# Fitting a minibinder to a DNA methyltransferase surface

A tryptophan, grouped with a tyrosine, a phenylalanine and a leucine, marked this site on methylated-DNA--protein-cysteine methyltransferase. Nearby lay a helix bearing arginine, lysine and serine, and a loop with exposed backbone.

Target sequence: MSEAAQQFYAVIQGIPEGRLCSYGDIARLAGLPGQARRVGKLLSQTPSDTKLPWFRVINAQGKISFPIGSDGYQRQLDALIQEGSADVSGKIYWRQRRWP

Starting minibinder, 86 residues: FGGGKEIAEEPVTTKTGKELTLDLFYKEKKNELNVLIEDDDGVLDIFDFNLKKKKQSHIPKEEFADDAAQLSRVVREAFKKWKASQ

All structures and binding outcomes here were computed predictions, not measurements. Each step made substitutions in the parent, the best design up to that point. Residues belong to the binder unless marked as the target's.

## The target helix and its flanks

Step 1 changed Gly3 to His and Lys61 to Gln. Gly3 had made backbone hydrogen bonds with target Ser44 and Thr46, while Lys61 bonded to the backbone of target Ile64. In summary, the pair was a predicted setback. The variant could not be placed reliably, leaving the cause unresolved.

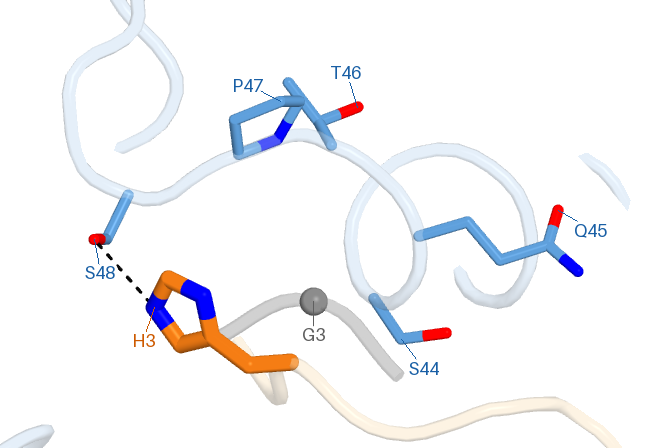
Gly3 to His near target Ser44 and Thr46, with the old residue gray, the new orange and the target's residues blue. These views use one predicted model apiece and draw its polar contacts as dashes; the text counts only contacts that most of the models share.

Step 2 changed Glu9 and Glu38 to Lys. Both had formed salt bridges with target Arg37, and Glu9 also with target Lys41. Introducing the lysines brought a steep decline in predicted binding. No dependable pose emerged, but repulsion from the positively charged helix was the likely reason.

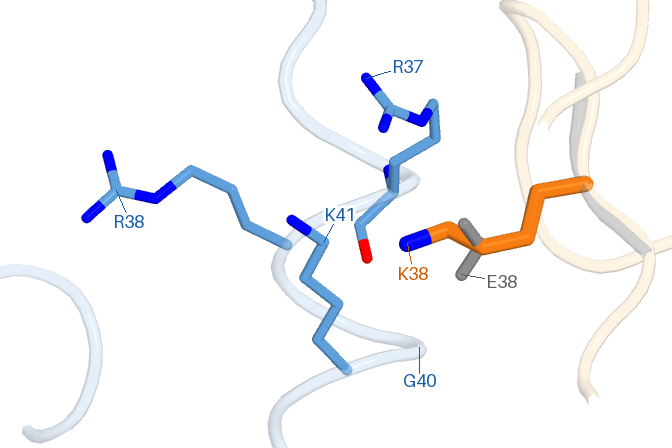
Glu38 to Lys, laid onto the parent's pose, near target Arg37 and Lys41.

Step 3 changed Asn34 to Gln on the third strand, where the asparagine had only grazed target Ser44. For this variant, the interface was predicted to bind far better, and it became the parent. Gln34 hydrogen-bonded to that serine, probably because an extra methylene brought its amide within reach. Backbone hydrogen bonds also appeared from Gly2 to target Thr46 and from Leu44 to target Asn59.

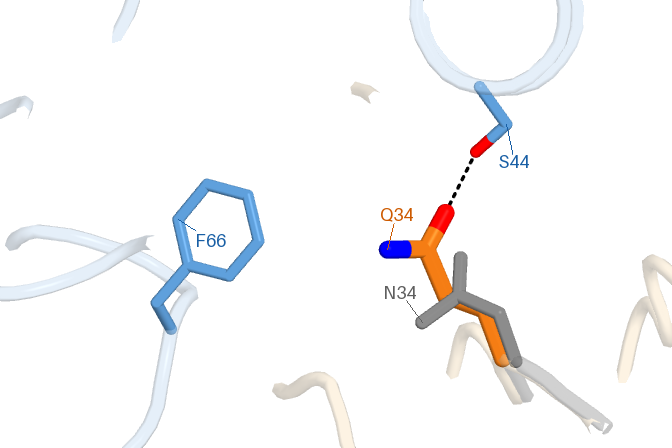
Asn34 to Gln beside target Ser44 and Phe66.

Step 4 changed Glu38 to Gly, removing a side chain that lay against target Arg37. Compared with the parent, this produced roughly equivalent predicted binding and was not kept. Gly38 hardly reached the arginine, but Asp23 gained a salt bridge to it, perhaps compensating.

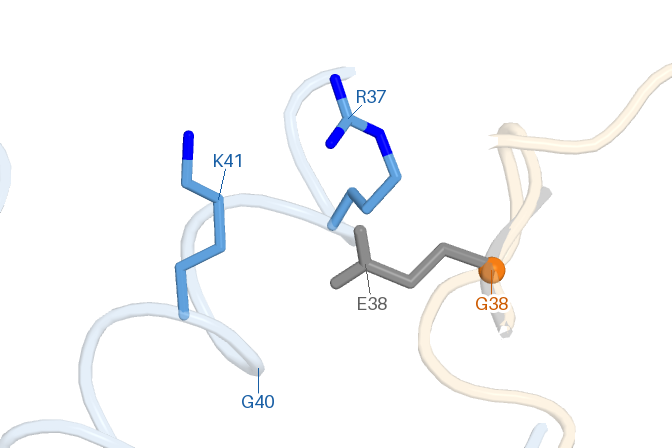
Glu38 to Gly near target Arg37, Gly40 and Lys41.

## The aromatic patch and neighbouring loop

Step 5 changed Phe1 to Met and Phe25 to Leu. Phe1 had nestled among target Tyr23, Leu43, Ser44, Trp54 and Phe66, while Phe25, on the second strand, covered target Lys41, Ser44 and Gln45. The predicted result was a large setback. Met1 lost target Tyr23 and Leu25 lost target Lys41, suggesting that the broad rings covered this surface better, though their effects were not separated.

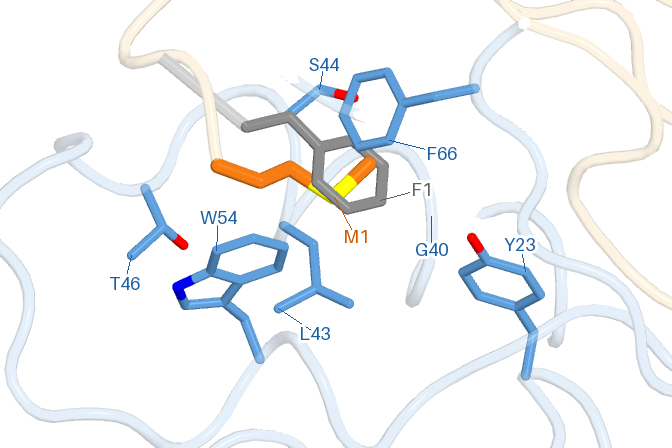
Phe1 to Met among target Tyr23, Leu43, Trp54 and Phe66.

Step 6 changed Asp40 to Ser and Val43 to Met within one loop. Asp40 had skimmed target Ala36; Val43 had touched target Tyr23 and Ser65, with a backbone hydrogen bond to the serine. These substitutions gave a sharp decline in modelled binding. Ser40 stayed peripheral. Met43 added contact with target Gly40 but lost the hydrogen bond, and Phe1 lost target Tyr23, so the longer side chain may have disturbed both.

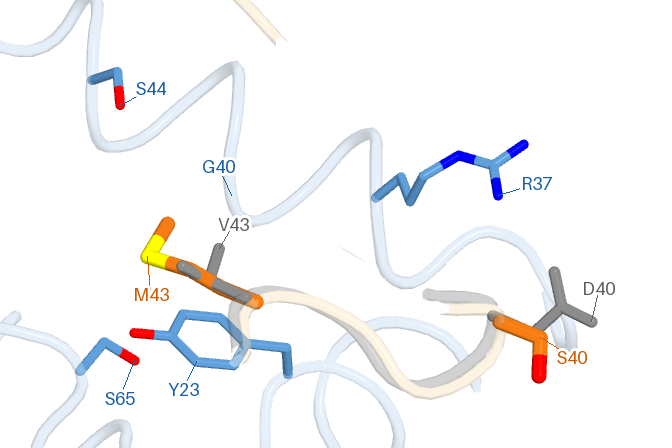
Val43 to Met and Asp40 to Ser near target Tyr23, Arg37 and Ser65.

Step 7 changed Gly4 to Tyr and Ile46 to Ala. Their backbones had bonded to target Ser44 and Ser65, respectively, and Ile46, on the fourth strand, also rested against target Ser65 and Phe66. This variant's interface was predicted to bind worse. Both bonds survived, but the isoleucine's packing vanished, as did Val43's bond to target Ser65. Lost hydrophobic bulk was a plausible cause, although Tyr4 could have contributed.

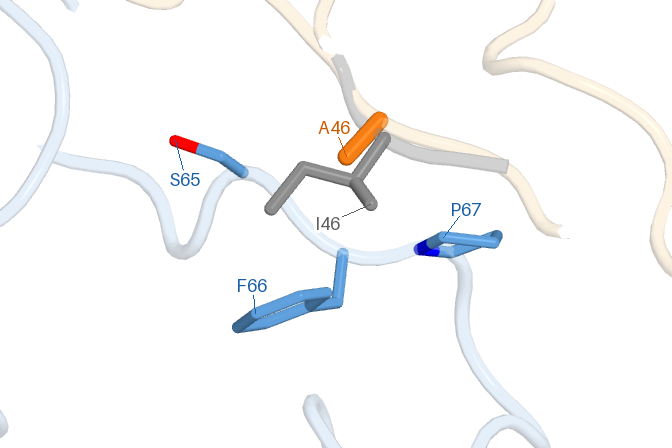
Ile46 to Ala beside target Ser65, Phe66 and Pro67.

## The charged face and the rim

Step 8 changed Glu6 to Arg and Asp23 to Gly, on the first and second strands. Both acids had formed salt bridges with target Lys41. Relative to the parent, the pair produced much looser predicted binding. Arg6 put positive charge beside that lysine and Gly23 made no lasting contact, so attraction apparently gave way to repulsion.

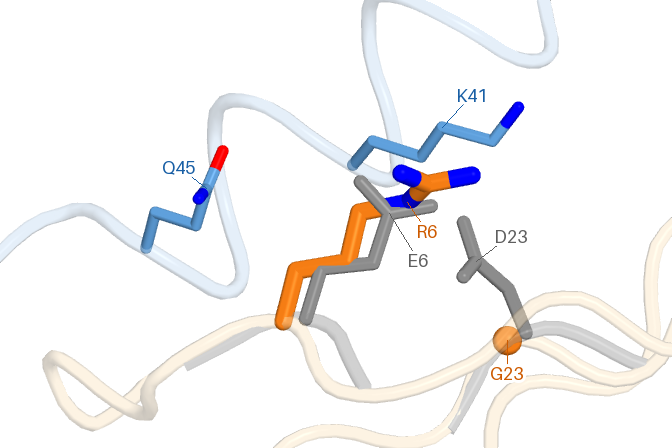
Glu6 to Arg and Asp23 to Gly near target Lys41 and Gln45.

Step 9 changed Val43 to Pro and Ser57 to Ala. Val43 had sat against target Tyr23 and Ser65, whereas loop residue Ser57 had no regular target partner. The computed verdict was an improvement, and both entered the parent. Pro43 lay against target Tyr23 and Gly40 and kept the backbone bond to target Ser65. Lys61 gained contacts with target Ser65 and Pro67, while Gly2, Leu44 and His58 lost contacts. Proline may have stiffened the loop in a suitable shape, but it was not tested alone.

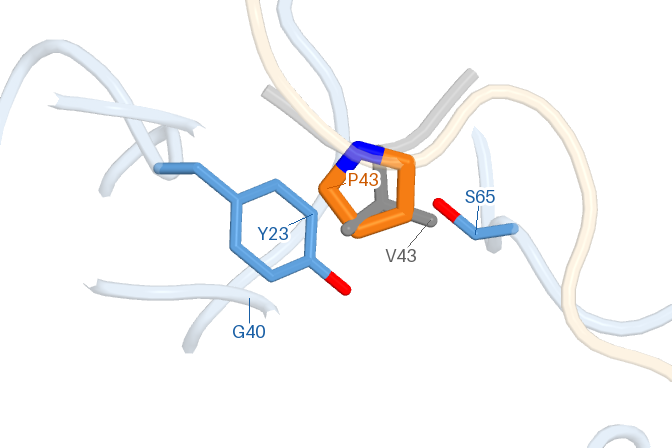
Val43 to Pro beside target Tyr23, Gly40 and Ser65.

Step 10 changed Lys27 to Asn, at a second-strand position with no persistent target contact. Introducing it brought a decline in predicted binding. Asn27 made no such contact either, yet Gly4 and Gln34 lost their bonds to target Ser44, and Phe1 lost target Tyr23. Asparagine is a poor strand former, so the effect may have travelled through the binder's sheet.

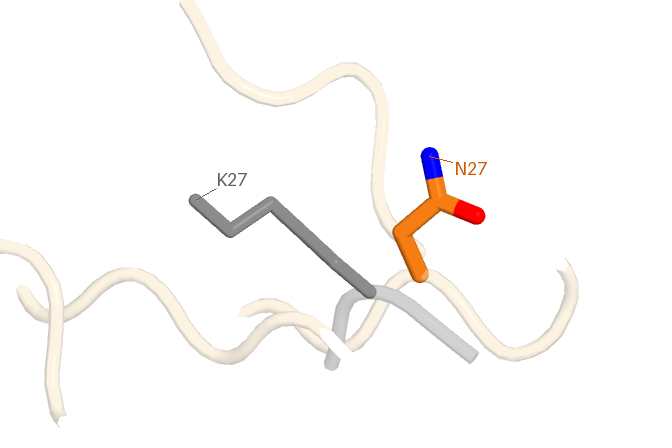
Lys27 to Asn, with no target residue close enough to draw.

Step 11 changed Glu62 to Ser in a loop and Ala69 to Glu in the binder's helix. Neither had engaged the target steadily. For this variant, the interface was predicted to bind better, and both were carried forward. The new residues also stayed off the target. Asp23 gained a salt bridge with target Arg37 and Phe47 met target Pro67, while Lys61 lost its hydrogen bonds. Direct contacts did not explain the gain.

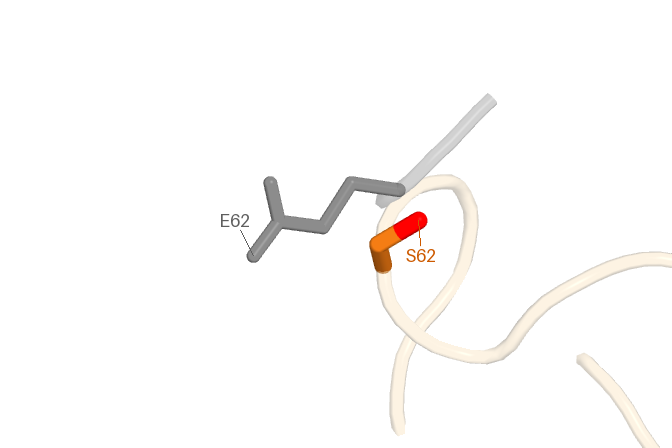
Glu62 to Ser, with no target residue within drawing range.

Step 12 changed Phe1 to Gln and Phe47 to Ser, replacing the rings on the target's aromatic patch and its Pro67. Against the parent, this produced looser predicted binding. Gln1 touched target Ser48 and Trp54 and hydrogen-bonded to target Leu43 and Arg75, while Ser47 lost contact. The new polar bonds seemingly could not repay the lost hydrophobic packing.

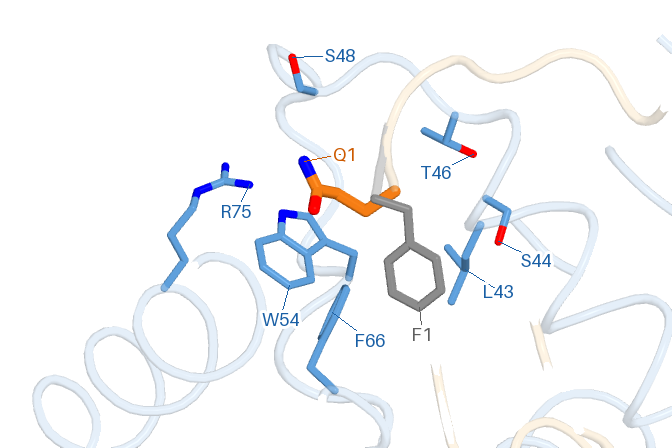
Phe1 to Gln near target Leu43, Ser48, Trp54 and Arg75.

Step 13 changed Lys18 to Arg, on the second strand and clear of the target. In sum, the prediction was a neutral change, and the parent stayed. Arg18 also found no partner, consistent with a charge-preserving swap outside the interface.

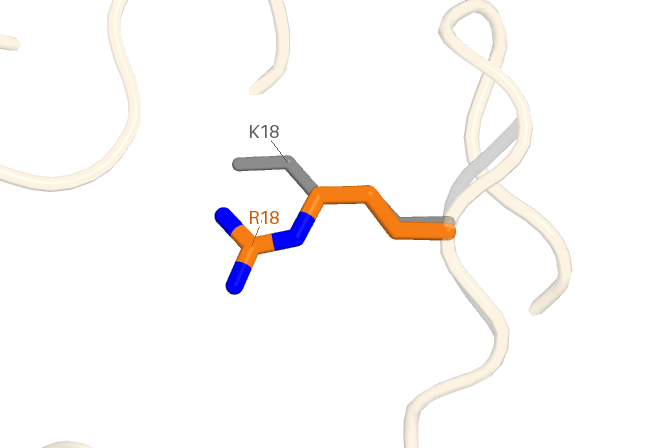
Lys18 to Arg, with no target residue near enough to show.

## The third strand against the helix

Step 14 changed Leu36 to Tyr, where leucine had fitted against target Gly40 and Ser44. Introducing tyrosine gave a large decline in predicted binding. Tyr36 retained only the serine contact, Gln34 lost its hydrogen bond, and Phe1 and Phe47 lost target Tyr23 and Pro67, respectively. A helix glycine allows close approach, and the ring was probably too bulky for that gap.

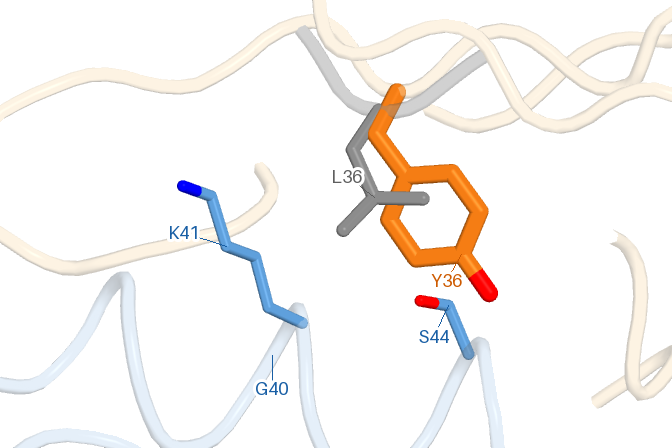
Leu36 to Tyr opposite target Gly40, Lys41 and Ser44.

Step 15 changed Glu38 to Arg, where glutamate had leaned on target Arg37. This variant's interface was expected to bind far worse. Arg38 still touched that residue but brought like charge near it and target Lys41. Glu9, Thr21 and Asp23 all lost their contacts with target Arg37. Since glycine had been tolerated here, added positive charge was a likelier cause than the missing acid.

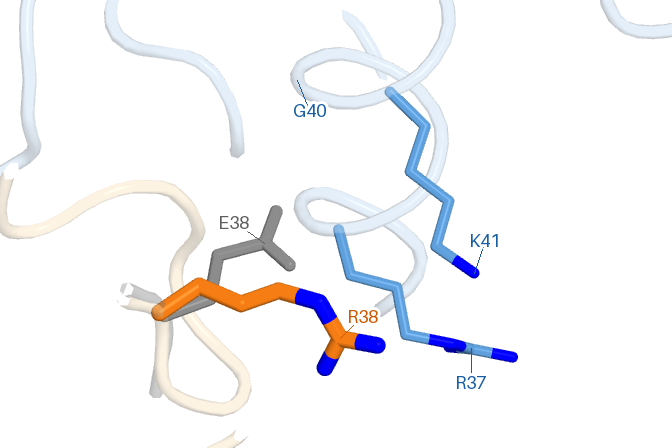
Glu38 to Arg beside target Arg37 and Lys41.

Step 16 changed Glu38 to Lys and Gly42 to Arg. Glu38 had rested on target Arg37, and loop residue Gly42 had brushed target Ala36 and Arg37. Compared with the parent, the pair produced far looser modelled binding. Its placement was uncertain, though repulsion again offered a reasonable explanation.

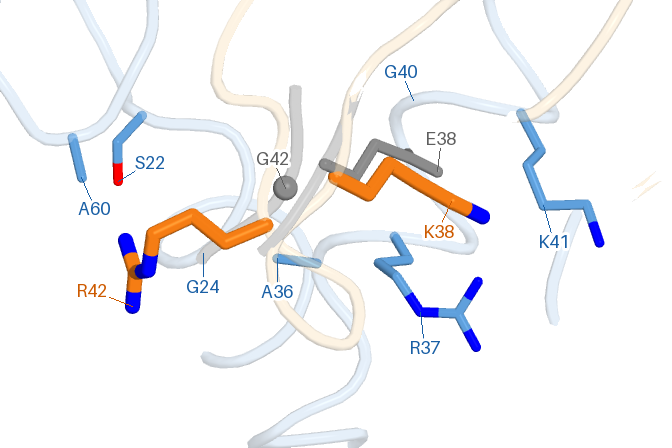
Glu38 to Lys and Gly42 to Arg, laid onto the parent's pose, near target Ala36, Arg37 and Lys41.

## Around the binder's N-terminus

Step 17 changed Phe1 to Met and Glu38 to Ala, which had contacted the target's aromatic patch and its Arg37, respectively. The prediction amounted to a setback. Ala38 still touched the arginine, but Met1 kept only target Leu43 and Trp54, and Leu36 lost target Ser44. Glycine's earlier tolerance at position 38 pointed toward the missing ring, without proving it responsible.

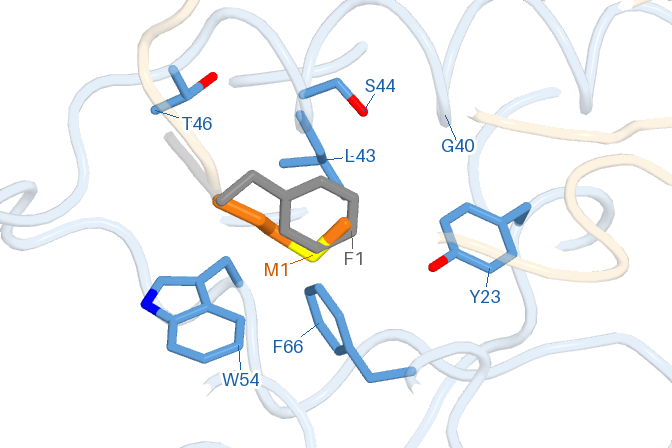
Phe1 to Met near target Tyr23, Leu43, Trp54 and Phe66.

Step 18 changed Gly3 to Ala and Asp39 to Leu. Gly3 had bonded to the backbone of target Ser44 and Thr46; loop residue Asp39 had scarcely reached target Arg37. Making both substitutions brought a steep decline in computed binding. Ala3 lost the serine bond and touched target Pro47, Phe1 gained backbone bonds, and Leu39 remained marginal. Restricting the glycine's backbone or removing an acid near the basic helix could each have mattered.

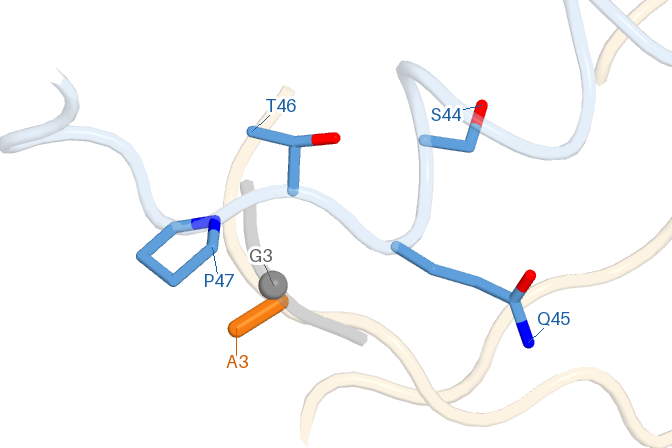
Gly3 to Ala beside target Ser44, Thr46 and Pro47.

Step 19 changed Phe1 to Leu and Gly2 to Lys. Phe1 had spanned the aromatic patch, with Gly2 lightly touching target Leu43, Ser44, Thr46 and Ser48. For this variant, the interface was predicted to bind far worse. Leu1 contacted only target Ser48 and Trp54. Lys2 gained a backbone bond to target Ser44, but Gly3 lost its bond to target Thr46 and Gly4 to target Ser44, suggesting that the terminal segment had shifted.

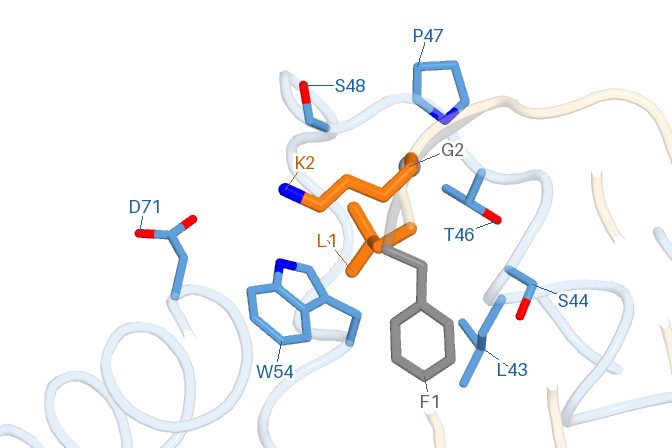
Phe1 to Leu and Gly2 to Lys near target Ser44, Ser48 and Trp54.

## The whole interface

The best design came from step 11 and was predicted to bind far better than the start. It carried Asn34 to Gln, Val43 to Pro, Ser57 to Ala, Glu62 to Ser and Ala69 to Glu.

Final sequence: FGGGKEIAEEPVTTKTGKELTLDLFYKEKKNELQVLIEDDDGPLDIFDFNLKKKKQAHIPKSEFADDAEQLSRVVREAFKKWKASQ

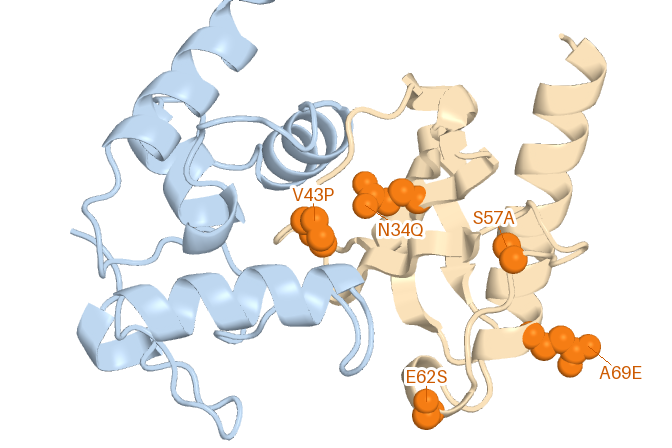
The final complex, with the target pale blue, the binder pale orange and side chains differing from the start as orange spheres.

The predictions favored glutamine at binder position 34, long enough to hydrogen-bond to target Ser44, and leucine rather than tyrosine at 36, against target Gly40. They also favored phenylalanine at 1 across the aromatic patch, followed by glycines offering backbone hydrogen bonds, with Phe25 on the target helix and Pro43, Ile46 and Phe47 along the target's Ser65 loop. Those preferences were less certain because they came from paired substitutions.

Opposite target Arg37 and Lys41, the favored designs kept acids at 6, 9 and 23, while position 38 could spare its side chain. The changes to avoid were positive charge facing that helix, smaller or polar replacements for the hydrophobic contacts, and asparagine at 27, which weakened predicted binding without steadily touching the target.